# Designing a minibinder against a DUF3558 domain

The binder covered an exposed strand edge, a neighbouring hydrophobic patch and several charged loops on the DUF3558 domain-containing protein from Gandjariella thermophila. Its second strand paired with that edge, while its first helix lay over the patch. All structures and binding effects described here were computed, not measured in a laboratory.

Target sequence: MLVGCAARQLAGPAHIPTFETSPPPPRPTVTDRELPRDCLNVATGPEVDQIVGHPLAGSTGFVLGVPDPRISRTARIDCYYGVPEGQPFEKAAVSIAMATYADEPTAAQRMRSTVDDARQRGVATSEVQVGPDRGVLLADNPNRTLVDQHGKTTVLVSAAPGALPEDRAGEILAALAVRALTPHTDTTTG

Starting binder, 87 residues: NKELYVRIRYNPKKNTLAVRGKGGVHPFAPYFFELLEQAKSMSEEEVEKAMEEIAKDVLEELKKRDDDDDDDGEVESFVITFDDDDY

## The paired strand and its surroundings

Trial 1 was Ala18Gly/Pro27Leu. Binder Ala18 had rested against target Phe89, and Pro27 against target Leu40. The pair was predicted to be harmful, and no reliable binding arrangement emerged. Glycine may have loosened the strand, or losing proline may have disturbed the start of the helix.

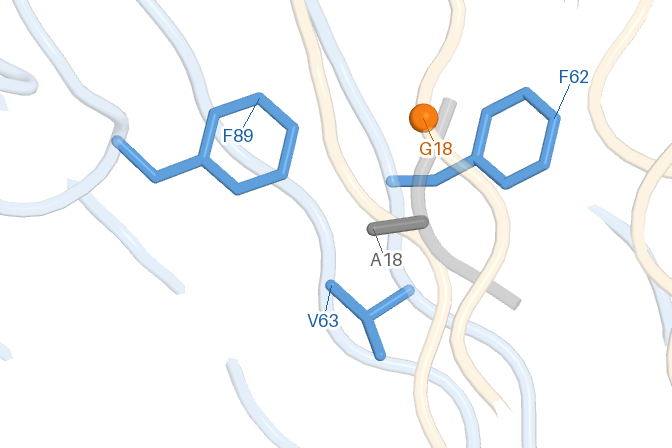
Ala18Gly, overlaid on the earlier pose near target Phe62, Val63 and Phe89, with the old side chain gray, the new one orange and target residues blue. The close-ups each come from a single predicted structure, whose polar contacts are dashed; a bond that most other predictions lack is treated as absent in the text.

Trial 2, Arg20Gln, replaced an arginine that touched target Val83 and Phe89 and hydrogen-bonded to Ser59 and the backbone of Pro84 and Gln87. Predicted binding was stronger, so Gln20 was kept. It bonded to the backbone of target Gln87 and Phe89 and lay against Pro88 and Phe89, suggesting that a shorter, neutral side chain suited this loop. Binder Arg9 also gained a salt bridge to target Glu90.

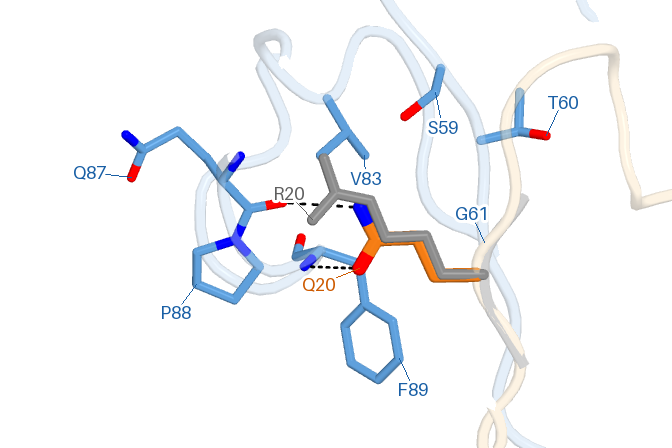
Arg20Gln beside target Ser59, Val83, Gln87, Pro88 and Phe89.

Trial 3 combined Val19Tyr/Glu37Asp. Binder Val19 had paired with the backbone of target Phe62 and touched its side chain, while Glu37 formed a salt bridge with target Arg37. The result was a large predicted loss, with no dependable pose. Tyrosine may have crowded the strand pairing, or aspartate may have fallen short of the arginine.

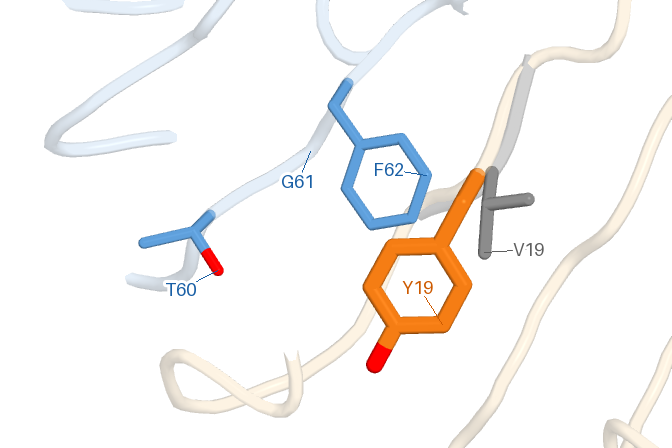
Val19Tyr near target Thr60, Gly61 and Phe62.

In trial 4, Arg9Met replaced the binder residue that touched target Phe89 and paired with Glu90. This variant was predicted to bind far worse and could not be placed convincingly. Methionine cannot form that salt bridge, though this alone may not explain so large a drop.

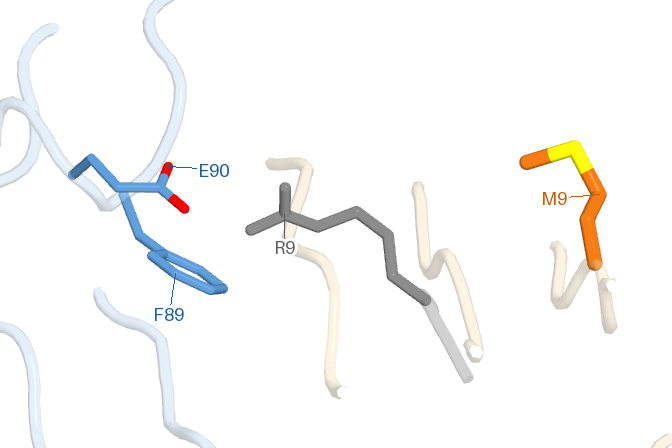
Arg9Met, overlaid on the earlier pose beside target Phe89 and Glu90.

## The helix face and the strand's middle

Trial 5, Phe33Trp, enlarged a binder ring lying against target Arg37, Leu64 and Val66. It was predicted to be helpful and was carried forward. Tryptophan kept those contacts, reached Gly65 and hydrogen-bonded to the backbone of Arg37, so its broader ring and NH donor probably suited this patch. The gain came despite binder Arg9 losing its salt bridge.

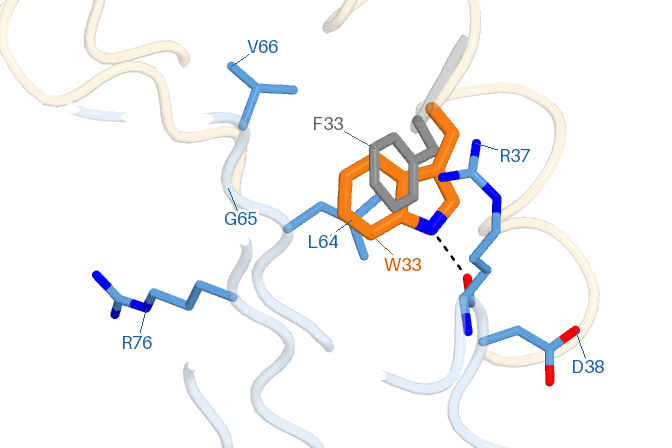
Phe33Trp among target Arg37, Leu64, Gly65 and Val66.

Trial 6 was Leu17Ile/Gln20Met. Binder Leu17 had paired with the backbone of target Leu64, while Gln20 bonded to the Gln87 backbone and touched Phe89. The pair was predicted to be harmless but no improvement, and was not kept. Ile17 preserved the pairing and added packing on Leu64, and Met20 touched target Gly61, Val83 and Phe89. Nonpolar contact may have offset the lost hydrogen bond.

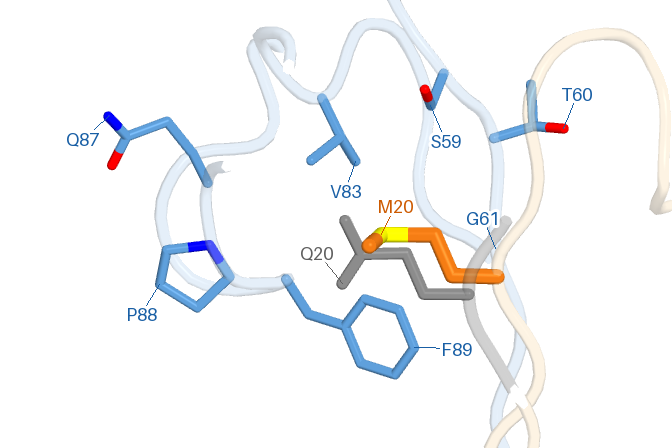
Gln20Met near target Gly61, Val83, Gln87 and Phe89.

## The flanks of the paired strand

Trial 7, Gly23Ser, altered a binder loop residue that only grazed target Thr60. Predicted binding was essentially unchanged, and glycine stayed. Serine made equally little contact, probably because this position lay at the rim.

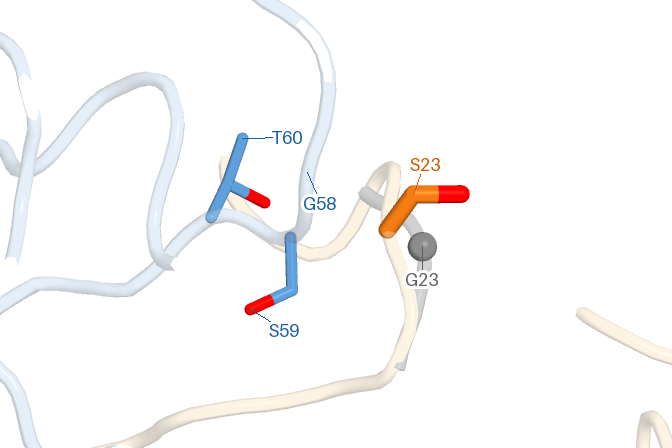
Gly23Ser near target Gly58, Ser59 and Thr60.

Trial 8 introduced Asn15Gly/Thr16Glu. Binder Asn15 had touched target Val66 and bonded through its backbone to Val66 and Arg73, while Thr16 lay against Arg76. The pair gave a predicted gain and became the best design so far. Gly15 kept the Val66 pairing, and Glu16 formed salt bridges with target Arg73 and Arg76. In the binder's tail, Asp86 engaged target Arg70 and Tyr87 engaged Asp68. Charge matching was a plausible cause, but neither replacement was tested alone.

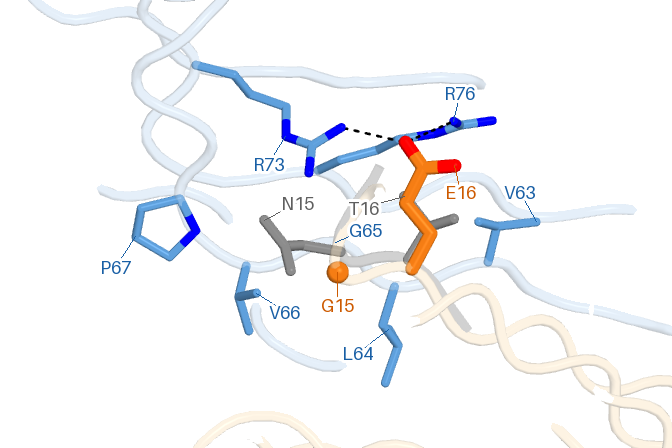
Thr16Glu and Asn15Gly near target Val66, Arg73 and Arg76.

Trial 9, Glu16Phe/Val19Ile, changed the binder glutamate facing those arginines and the valine on target Phe62. Predicted binding was much weaker, and no credible complex emerged. Phenylalanine could not supply the negative charge, and even isoleucine might have crowded position 19, but their effects could not be separated.

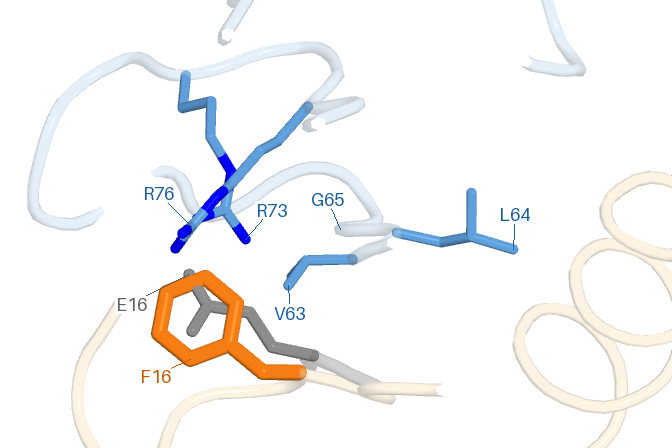
Glu16Phe, overlaid on the earlier pose near target Val63, Arg73 and Arg76.

## The first strand and the start of the helix

Trial 10 was Arg9Glu/His26Met. Binder Arg9 was again paired with target Glu90 in the best design so far. His26 sat among target Cys39, Thr60, Phe62 and Tyr81, bonding to the backbone of Gly61 and Tyr80. The variant was predicted to bind worse. Glu9 made no lasting contact, while Met26 touched Cys39, Thr60, Cys79 and Tyr81 without those hydrogen bonds. Charge repulsion or the lost bonds could have been responsible. The drop was smaller than with Arg9Met, which the contacts did not explain.

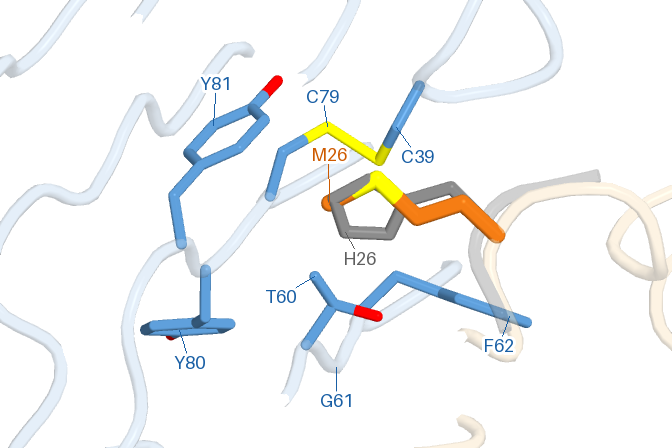
His26Met among target Cys39, Thr60, Gly61, Phe62, Cys79, Tyr80 and Tyr81.

Trial 11, Ala29Thr, changed a small binder residue against target Asp38, Phe62 and Leu64. The predicted effect was neutral, and alanine was retained. Threonine touched the same residues, suggesting room for a little more bulk but no reward for it.

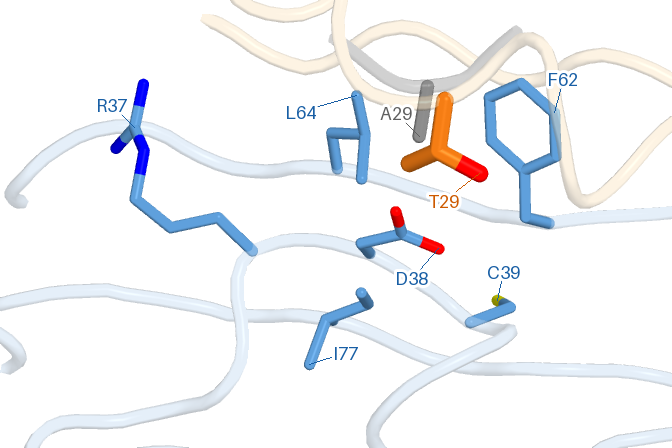
Ala29Thr beside target Asp38, Phe62 and Leu64.

## Along the strand edge and the adjoining helix

In trial 12, Gly15Met added a side chain where the binder had only paired with the backbone of target Val66. It was predicted to be harmless, with no gain to carry forward. Methionine kept the pairing and touched Val66, implying that the backbone mattered more here than the side chain.

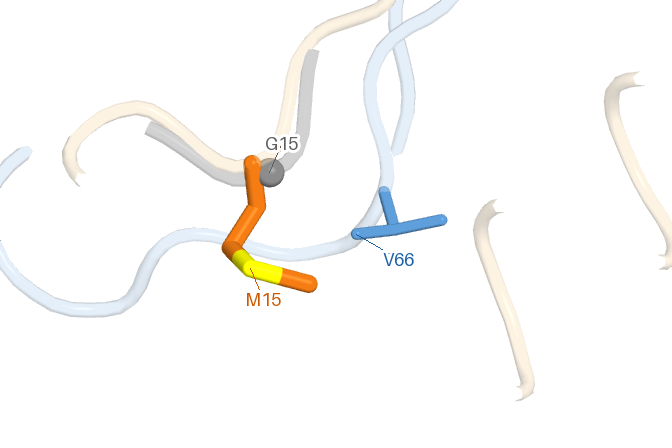
Gly15Met beside target Val66.

Trial 13 combined Glu16Tyr/Phe32Leu. Binder Glu16 had bridged target Arg73 and Arg76, and Phe32 had rested on target Phe62. A large predicted loss followed. Tyr16 touched Val63 instead of the arginines, while Leu32 still reached Phe62. Binder Tyr87 also left target Asp68 and Arg70, and binder Lys14 came near the like-charged Arg70. The lost salt bridges were a likely cause, consistent with trial 9, though the smaller Leu32 may have contributed.

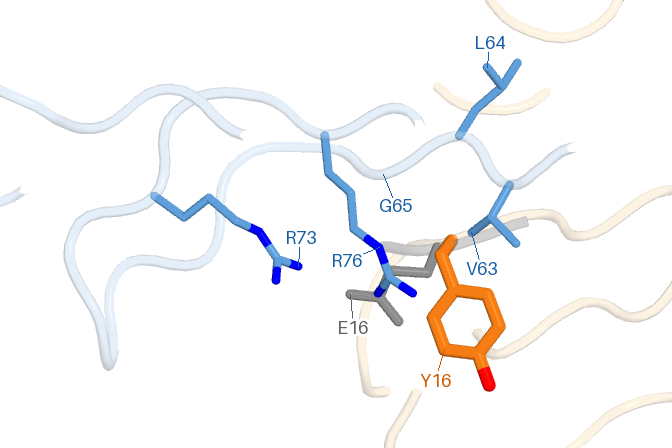
Glu16Tyr near target Val63, Arg73 and Arg76.

Trial 14, Gly21Asn, changed the binder residue paired with the backbone of target Thr60. Predicted binding stayed about level, so Gly21 remained. Asparagine preserved the pairing. Binder Tyr5 and Gln20 gained hydrogen bonds to target Ser59, while binder Val25 lost its hold on Thr60 and Phe62, and these shifts may have cancelled out.

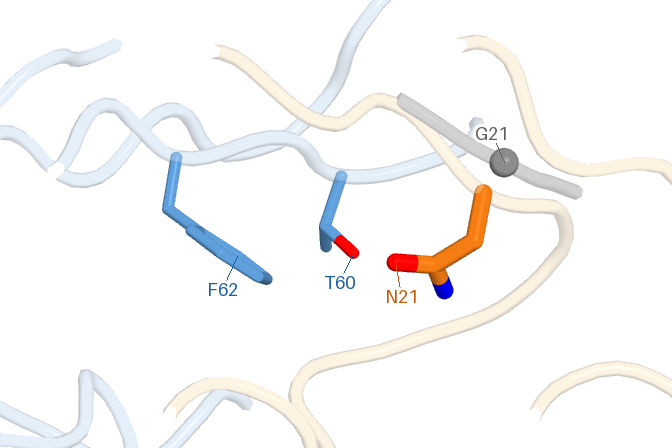
Gly21Asn beside target Thr60 and Phe62.

Trial 15 was Val19Phe/Pro30Leu, replacing binder residues that lay against target Phe62 and Asp38, respectively. The pair was predicted to be very harmful and yielded no trustworthy pose. Every enlargement of Val19 had fared this way, suggesting a tight space, although each came with another replacement.

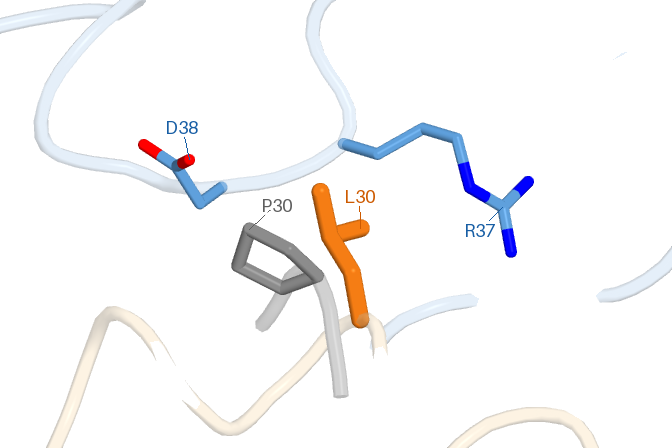
Pro30Leu near target Arg37 and Asp38.

## What this target wants from a binder

The best design overall came from trial 8. It carried Asn15Gly/Thr16Glu/Arg20Gln/Phe33Trp and was predicted to bind far better than the starting binder, with a confidently modelled interface.

Final binder: NKELYVRIRYNPKKGELAVQGKGGVHPFAPYFWELLEQAKSMSEEEVEKAMEEIAKDVLEELKKRDDDDDDDGEVESFVITFDDDDY

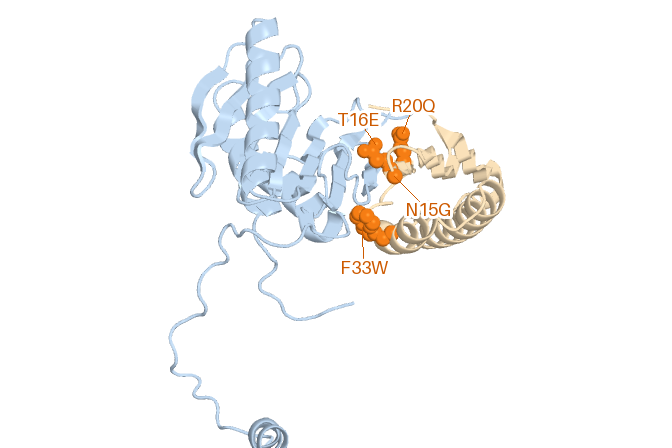
The whole final complex, with the target pale blue, the binder pale orange and side chains that differ from the start as orange spheres.

The predictions favored a strand whose backbone at binder positions 15, 17, 19 and 21 paired with target Val66, Leu64, Phe62 and Thr60. Along it, they favored a compact valine at 19, an acid at 16 facing target Arg73 and Arg76, and glutamine over arginine at 20. On the helix, they preferred tryptophan at 33 over the Leu64–Val66 patch and supported keeping His26 for its bonds to the target backbone. Binder positions 15, 21, 23 and 29 tolerated the alternatives tried.

The clearest single change to avoid was replacing binder Arg9 with methionine. Larger residues at 19, aromatics at 16 and leucine in place of Pro27 or Pro30 also accompanied predicted losses, though only in paired replacements.